Student: Here are the two sequences to work from.
Target, a venom toxin from Iurida (possibly only one domain of it): MKYFIVLCLVSVTLAEEKSACQLHRERELAKEAIPGRLVPECEEDGSYKAMQCHSGGSRFCQCWGEDGTILTAPSTRLTACKCIREKATAEERGKHMVGVFVPDCEPDGTYLKKQCWPSTGHCWCADKDGNKVTEPTRSGVQCE
Starting binder, a 75-residue minibinder: MRELREAVRRLPRRGKRRLRRRVKRALRRMIRAVEDGADRESLRIYISMLDQVEDEDLPDLVEAIVEFIRERLLQ
Where on the toxin does the binder sit?

Tutor: On a surface made mostly of loops. One stretch of the target runs from Glu32 through Ile34, Pro35 and Gly36 to Arg37. A second holds His54, Gly56, Gly57, Ser58 and Phe60, with Gln62 on a neighbouring strand. A third runs from Ala73 to Arg77. The binder covers them with helix 3, helix 4 and the loop between. Every structure and every binding effect we discuss is computed, not measured, so take each one as a prediction.

Student: Start with Met49Leu on helix 3 and Leu61Ala on helix 4. Do these replacements favour binding or disfavour it?

Tutor: Neither, by the prediction, so the starting design remains the current lead. Met49 and Leu61 both rest against the target's Phe60. Leu49 keeps that contact and adds Pro74, while Ala61 still reaches Phe60. The surface probably stays greasy enough for the two changes to balance.

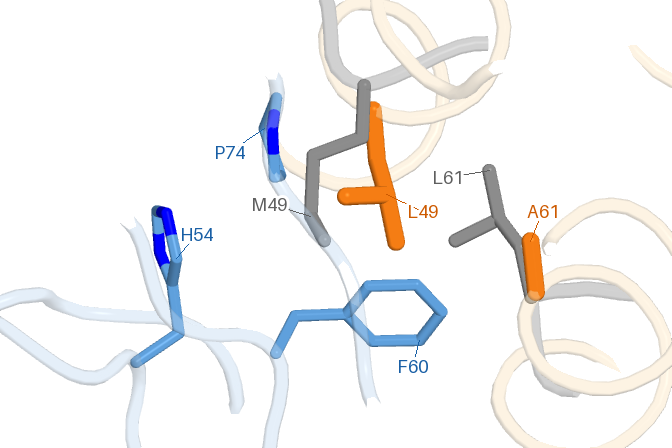
Met49Leu and Leu61Ala, old side chains gray and new ones orange, near the target's His54, Phe60 and Pro74 in blue. Only one of the repeated predictions is pictured each time, with dashes for its possible hydrogen bonds; some don't hold up in repeat predictions, and the text doesn't count them.

Student: What happens to affinity for the toxin when Asp60Met and Leu61Tyr are introduced into the binder, both on helix 4?

Tutor: Predicted affinity falls sharply, and the lead stays as it was. Asp60 hydrogen-bonds to the target's Thr76 and touches Phe60, which Leu61 also covers. With the pair in place, the model finds no binding arrangement it can trust. Methionine cannot replace the carboxylate's hydrogen bond, a likely part of the problem, but the bulkier Tyr61 may share the blame.

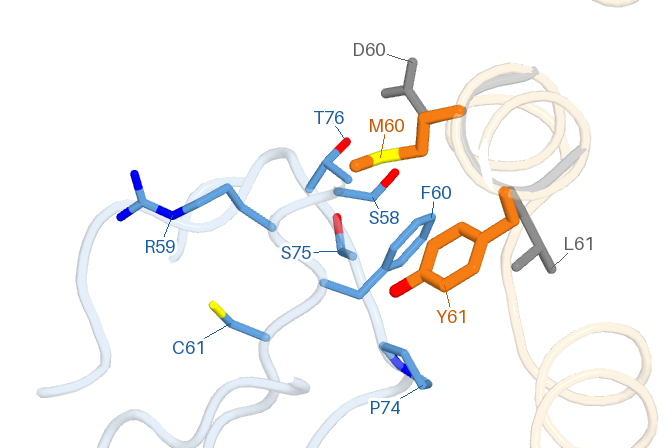
Asp60Met and Leu61Tyr, laid onto the earlier design's pose, near the target's Ser58, Arg59, Phe60, Cys61, Pro74, Ser75 and Thr76.

Student: Tell me whether the variant with Tyr46Leu on helix 3 and Ala64Gln on helix 4 gains or loses affinity for the target.

Tutor: Neither; predicted affinity is about unchanged, and the lead stands. Tyr46 only grazes the target's Pro35 and Gly36, and Leu46 has no lasting contact. Gln64 does more than Ala64, hydrogen-bonding to the target's Ser58. Binder residues Asp60 and Glu63 also gain salt bridges with the target's Arg59, but Glu41 loses its own with Arg37. The gains and losses may simply offset each other.

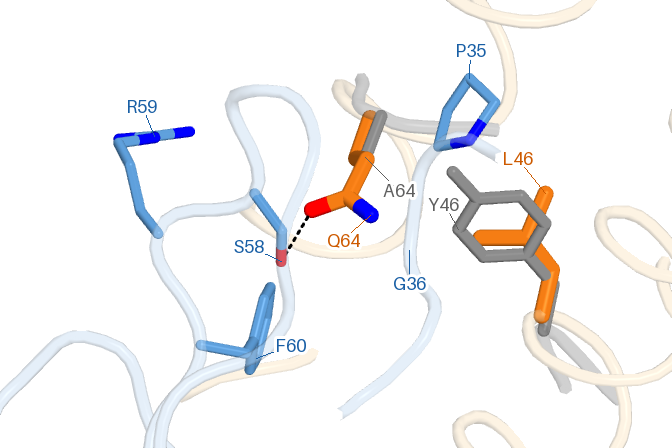
Tyr46Leu and Ala64Gln near the target's Pro35, Gly36, Ser58, Arg59 and Phe60.

Student: Is the Asp57Glu and Asp60Glu variant, with both replacements on helix 4, predicted to strengthen or weaken binding?

Tutor: Predicted to weaken it, so the lead is kept. Asp57 is the busiest binder residue here: it hydrogen-bonds to the target's Ser75 and Thr76 and forms a salt bridge with Arg77. Glu57 retains all of that. Glu60, however, loses the hydrogen bond to Thr76 that Asp60 makes. The charge is the same in both cases, so the longer side chain may fit less well, though the pair cannot say at which position.

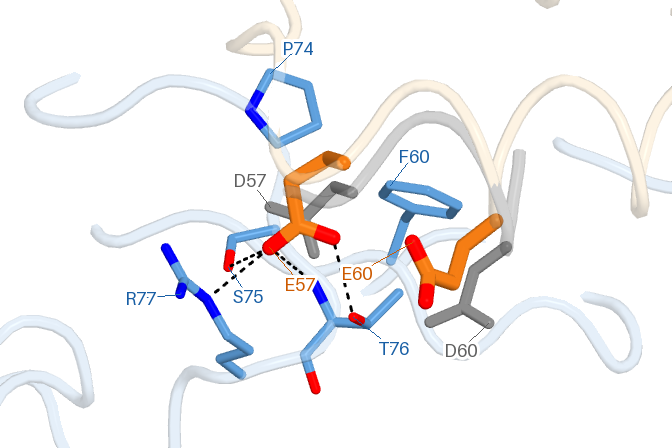
Asp57Glu and Asp60Glu near the target's Phe60, Pro74, Ser75, Thr76 and Arg77.

Student: Is complex formation favoured or disfavoured by Leu19Ile on helix 2 together with Leu61Met on helix 4?

Tutor: Favoured, according to the prediction, and this variant becomes the current lead, carrying Ile19 and Met61. Residue 19 has no steady contact with the target before or after. Met61 still covers the target's Phe60, as Leu61 did, and the binder's Met49 now also reaches His54. Flexible Met61 may suit the aromatic ring, but the contacts do not show which replacement helps.

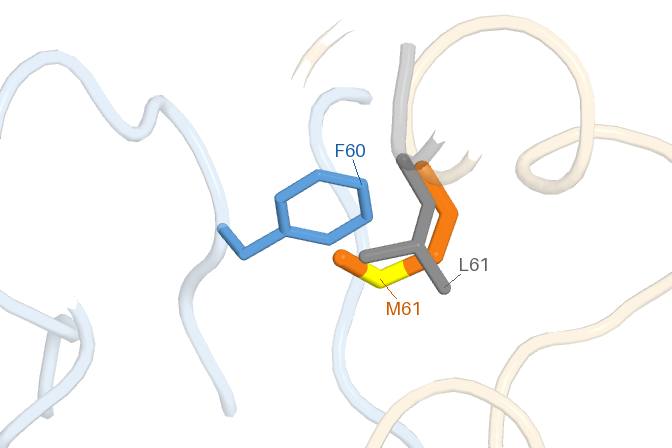
Leu61Met near the target's Phe60.

Student: Now Tyr46Ile on helix 3 and Val53Phe in the loop between helices 3 and 4. Do they favour binding?

Tutor: They disfavour it strongly in the prediction, and the lead is unchanged. Val53 nestles against the target's Phe60 and Pro74, whereas Tyr46 makes only light contact with Pro35 and Gly36. The variant yields no dependable model of the complex. Phenylalanine is much larger than valine and may not fit in that loop, but Ile46 was changed alongside it, so this remains a suspicion.

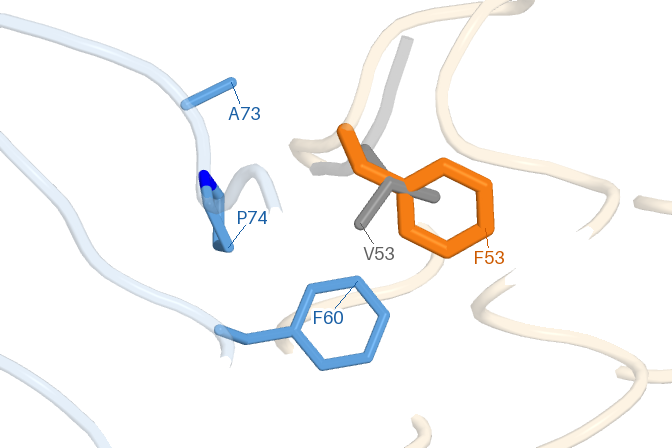
Val53Phe near the target's Phe60, Ala73 and Pro74.

Student: What happens to affinity when Glu41Val and Ile45Leu, both on helix 3, enter the binder?

Tutor: Predicted affinity falls, and the lead holds. Glu41 lies against the target's Ile34 and pairs its charge with Arg37. Val41 keeps the first contact but cannot form the salt bridge. Leu45 still covers Gly36 and Arg37, as Ile45 does, and adds Ile34. Losing a charge partner for Arg37 is a plausible cost, though Leu45 could also contribute.

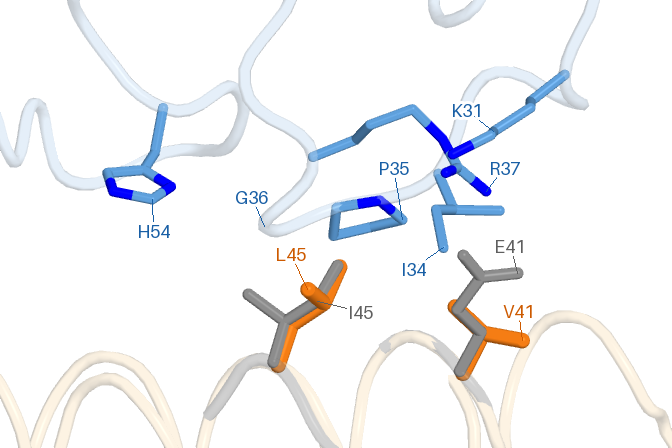
Glu41Val and Ile45Leu near the target's Lys31, Ile34, Pro35, Gly36, Arg37 and His54.

Student: Same two positions, different residues: does the Glu41Tyr and Ile45Ala variant gain or lose affinity?

Tutor: It loses a great deal of predicted affinity, so the lead does not move. Glu41 again gives up its salt bridge with the target's Arg37, and Ile45 gives up most of the side chain that covers Gly36 and Arg37. No reliable complex emerges. Bulk is added at one position and removed at the other, which probably upsets the packing, but the two effects cannot be separated.

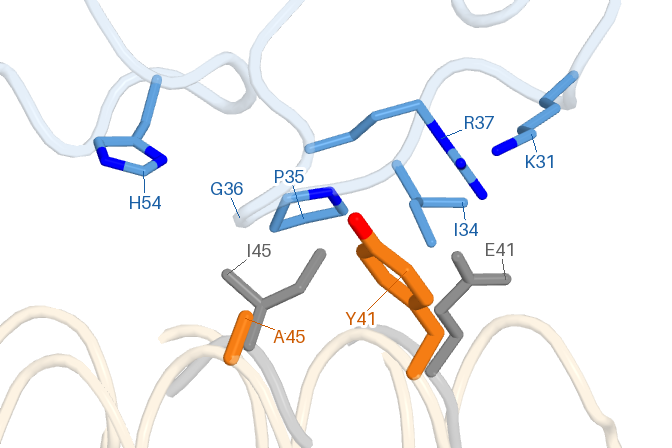
Glu41Tyr and Ile45Ala near the target's Lys31, Ile34, Pro35, Gly36, Arg37 and His54.

Student: Is the variant with Ala38Gly on helix 3 and Ala64Phe on helix 4 predicted to strengthen or weaken binding?

Tutor: Predicted to strengthen it. The new lead carries Gly38 and Phe64 as well as Ile19 and Met61. Position 38 makes the same faint contact with the target's Glu32 and Ile34 either way. Ala64 merely brushes Phe60, while Phe64 lies on Ser58. Tyr46 now sits on Gly36 and hydrogen-bonds to the backbone of Pro35, although Glu41 loses its salt bridge with Arg37. The larger contact surface of Phe64 may help, but Gly38 came with it.

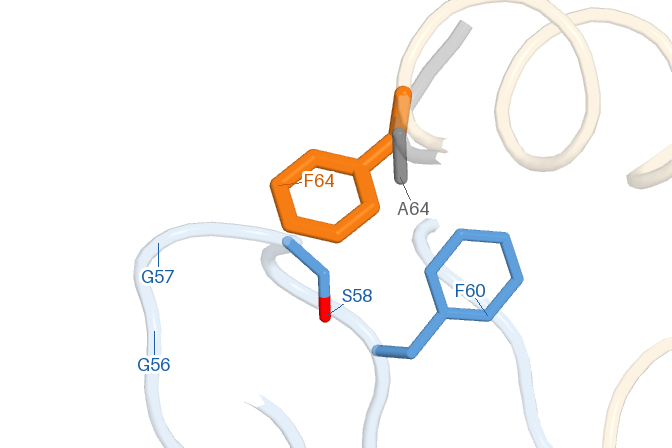
Ala64Phe near the target's Gly56, Gly57, Ser58 and Phe60.

Student: Is complex formation favoured or disfavoured by Val53Ala in the loop and Asp57Tyr at the start of helix 4?

Tutor: Strongly disfavoured in the prediction, and the lead stays. Val53 covers the target's Phe60 and Pro74, and Asp57 holds Ser75, Thr76 and Arg77 through hydrogen bonds and a salt bridge. The variant has no credible bound model. Tyrosine has no negative charge to offer Arg77 and is far bulkier than aspartate, a likely handicap, while the smaller Ala53 may add to it.

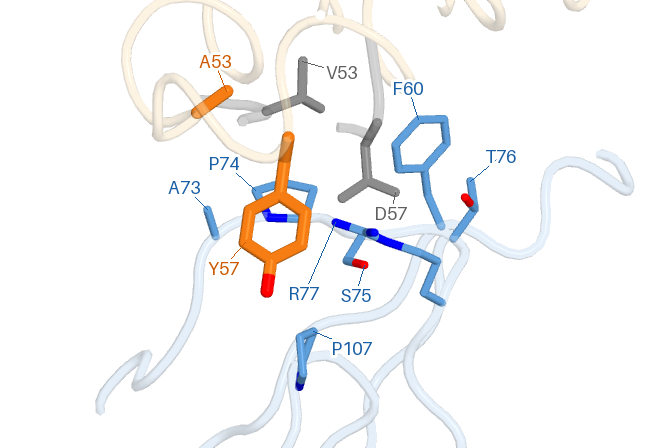
Val53Ala and Asp57Tyr near the target's Phe60, Ala73, Pro74, Ser75, Thr76, Arg77 and Pro107.

Student: Do Met49Val and Gln52Met, both on helix 3, favour binding or disfavour it?

Tutor: They disfavour it, and the predicted loss is large; the lead is retained. Met49 spans the target's His54 and Phe60, and Gln52 lies against Pro74. Once both change, the modelled complex is no longer reliable. Valine is shorter than methionine and may not cover both target residues, but Met52 could matter just as much.

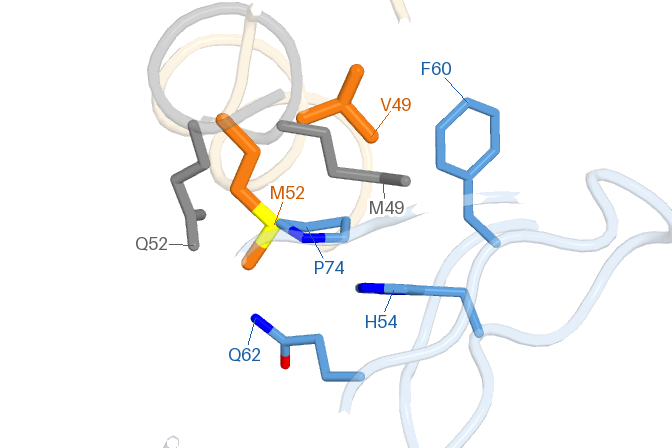
Met49Val and Gln52Met, laid onto the earlier design's pose, near the target's His54, Phe60, Gln62 and Pro74.

Student: What happens to affinity when Asp57Gln and Asp60Asn replace the two helix 4 aspartates?

Tutor: Predicted affinity holds roughly steady, so the lead is not replaced. Gln57 keeps the hydrogen bonds to the target's Ser75 and Thr76 but gives up the salt bridge with Arg77. Asn60 keeps its hydrogen bond to Thr76. Meanwhile the binder's Glu56 picks up a salt bridge with Arg77, which may make up for the lost charge.

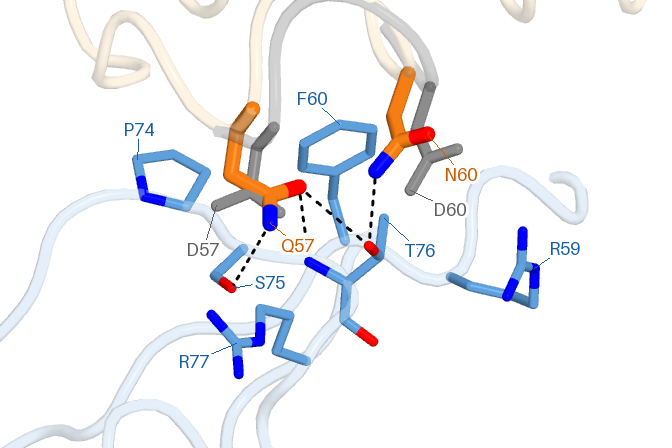
Asp57Gln and Asp60Asn near the target's Arg59, Phe60, Pro74, Ser75, Thr76 and Arg77.

Student: Does the variant with Arg22Ala on helix 2 and Glu56Asp on helix 4 gain or lose affinity for the target?

Tutor: It gains predicted affinity and becomes the current lead, adding Ala22 and Asp56 to Ile19, Gly38, Met61 and Phe64. The contacts do not explain why. Residue 22 has no steady contact with the target, and residue 56 is only marginally in touch with Arg77 both before and after. Elsewhere, Ile45 regains Arg37 while Tyr46 loses its hydrogen bond to Pro35.

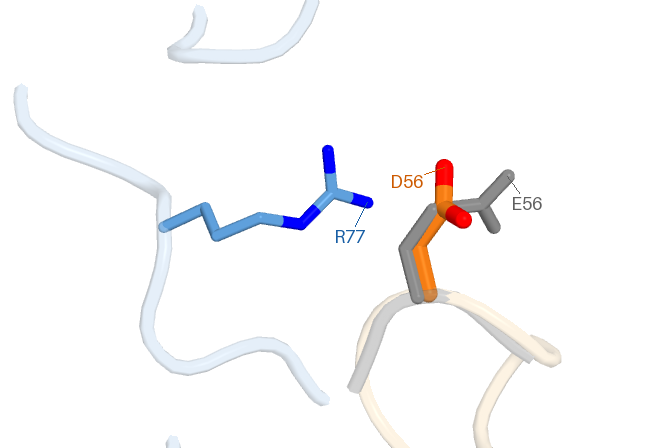
Glu56Asp near the target's Arg77.

Student: Is the Asp57Asn and Phe64Ser variant, again on helix 4, predicted to strengthen or weaken binding?

Tutor: Predicted to weaken it severely, leaving the lead in place. The binder settles in a different pose, where Asn57 has no steady contact with the target and Ser64 meets Pro74 instead of Gly57 and Ser58. Asparagine lacks the charge for Arg77 and serine lacks the broad ring of Phe64, so both may loosen the original arrangement. The pair does not reveal which matters more.

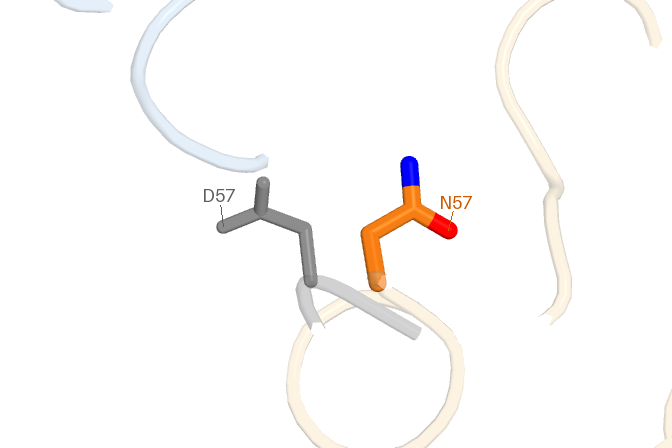
Asp57Asn, with the old binder laid onto the new pose; no target residue is close enough to be drawn.

Student: Is complex formation favoured or disfavoured by Met61Val and Arg72Ile, both on helix 4?

Tutor: Disfavoured by a wide margin in the prediction; the lead survives. Met61 covers the target's Phe60, and Arg72 lies along Pro35. The variant gives no bound model worth trusting. Small size at 61 is not a sufficient explanation, since Ala61 was tolerated earlier alongside Leu49. Arg72Ile also removes a positive charge, and the cause stays open.

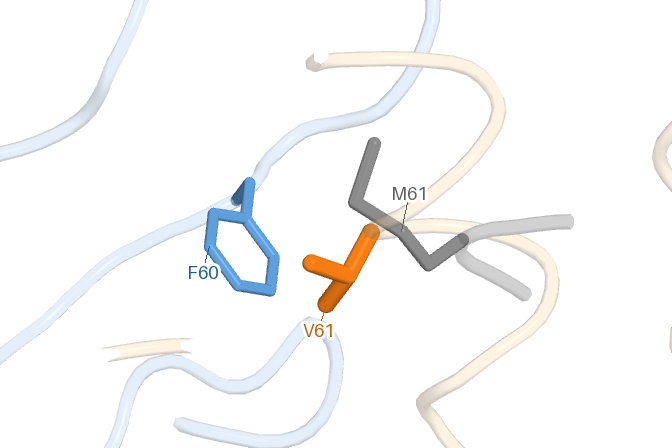
Met61Val near the target's Phe60.

Student: Do Val34Ser, in a loop, and Tyr46Phe, on helix 3, favour binding or disfavour it?

Tutor: Neither, it seems; predicted binding is about the same and the lead is kept. Residue 34 makes no steady contact with the target in either form. Tyr46 sits on Gly36, while Phe46 shifts to Pro35. Both are aromatic and differ by one hydroxyl, which appears dispensable here.

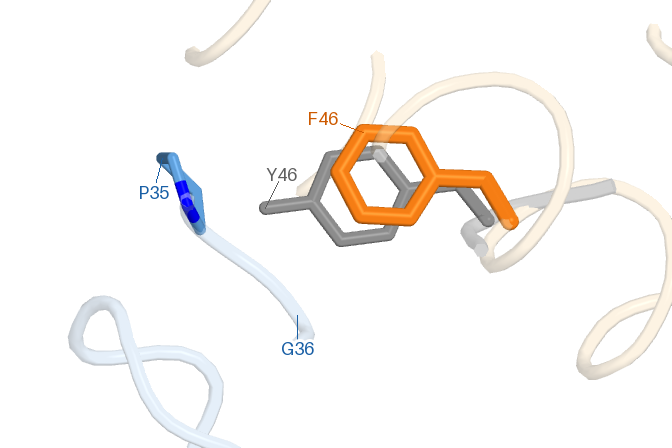
Tyr46Phe near the target's Pro35 and Gly36.

Student: What happens to affinity when Ile45Phe on helix 3 and Glu54Asp in the following loop are introduced?

Tutor: Predicted affinity drops steeply, and the lead is unchanged. Ile45 fits against the target's Gly36 and Arg37, while Glu54 is only just within reach of Ala73. The model loses any convincing complex. A bulky ring at 45 may be too large for the space, though Asp54 cannot be ruled out.

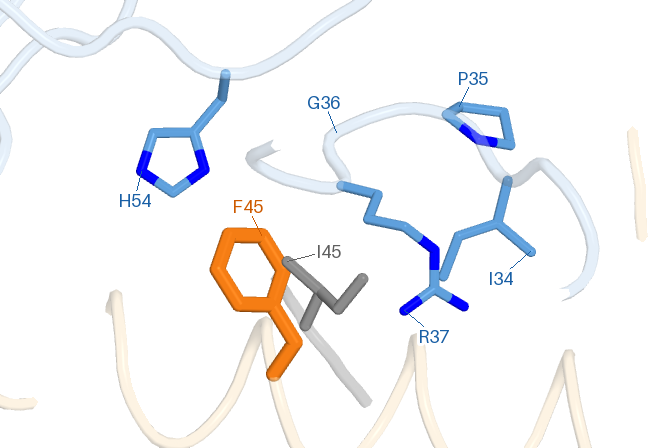
Ile45Phe near the target's Ile34, Pro35, Gly36, Arg37 and His54.

Student: Which design is the overall best, and how does it compare with the start?

Tutor: The lead set by Arg22Ala and Glu56Asp. It carries Leu19Ile, Arg22Ala, Ala38Gly, Glu56Asp, Leu61Met and Ala64Phe, and is predicted to bind far better than the starting design, with a confidently modelled interface.
Overall best design: MRELREAVRRLPRRGKRRIRRAVKRALRRMIRAVEDGGDRESLRIYISMLDQVEDDDLPDMVEFIVEFIRERLLQ

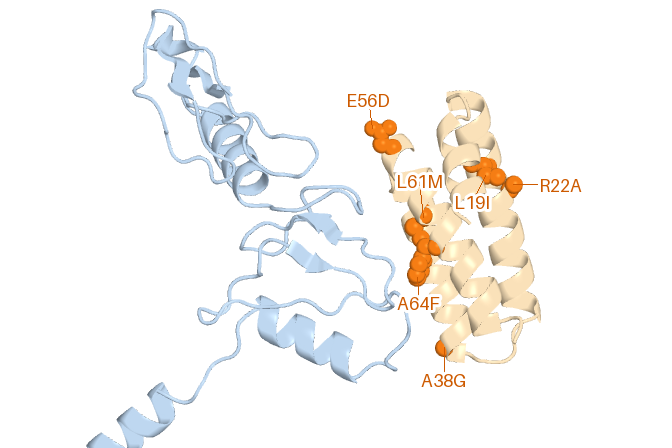
The whole final complex, target pale blue and binder pale orange, with the side chains that differ from the start as orange spheres.

Student: So what does this target want from a binder?

Tutor: The predictions favor a greasy patch over the target's Phe60, flanked by polar groups. At 61, methionine or leucine serves well; alanine passes in one pair, while tyrosine and valine appear only in losing pairs. At 49, methionine or leucine looks suitable and valine doubtful. At 53, keep valine, since both phenylalanine and alanine sit in losing pairs.

Student: And the polar side?

Tutor: Position 57 needs a side chain that hydrogen-bonds to the target's Ser75 and Thr76. Aspartate also pairs with Arg77, yet glutamine is tolerated, so the charge is not strictly required. Tyrosine and asparagine there belong to variants that fail badly. At 60, aspartate or asparagine can serve Thr76; glutamate and methionine come with losses. Gln52 against Pro74 is best left alone, as its one replacement is in a losing pair.

Student: What about the end near Ile34 to Arg37?

Tutor: Keep isoleucine at 45: leucine, alanine and phenylalanine all occur in weaker variants. Glutamate at 41 is the safer choice over valine or tyrosine, even though the best design does without its salt bridge. Position 46 is forgiving, accepting tyrosine, phenylalanine or leucine, with isoleucine uncertain. Ser42, which hydrogen-bonds to the backbone of Pro35, and Phe68, which lies against Pro35, are untested, so leave them. Arg72 also covers Pro35, and isoleucine there is suspect.

Student: Anything else to use or avoid?

Tutor: At 64, a broad phenylalanine over Gly57 and Ser58 looks promising, glutamine is neutral and serine is risky. Avoid placing more negative charge near the target's Glu32, which the binder's Asp36 already crowds. Because every variant changes two residues at once, treat each of these preferences as a lead to test singly.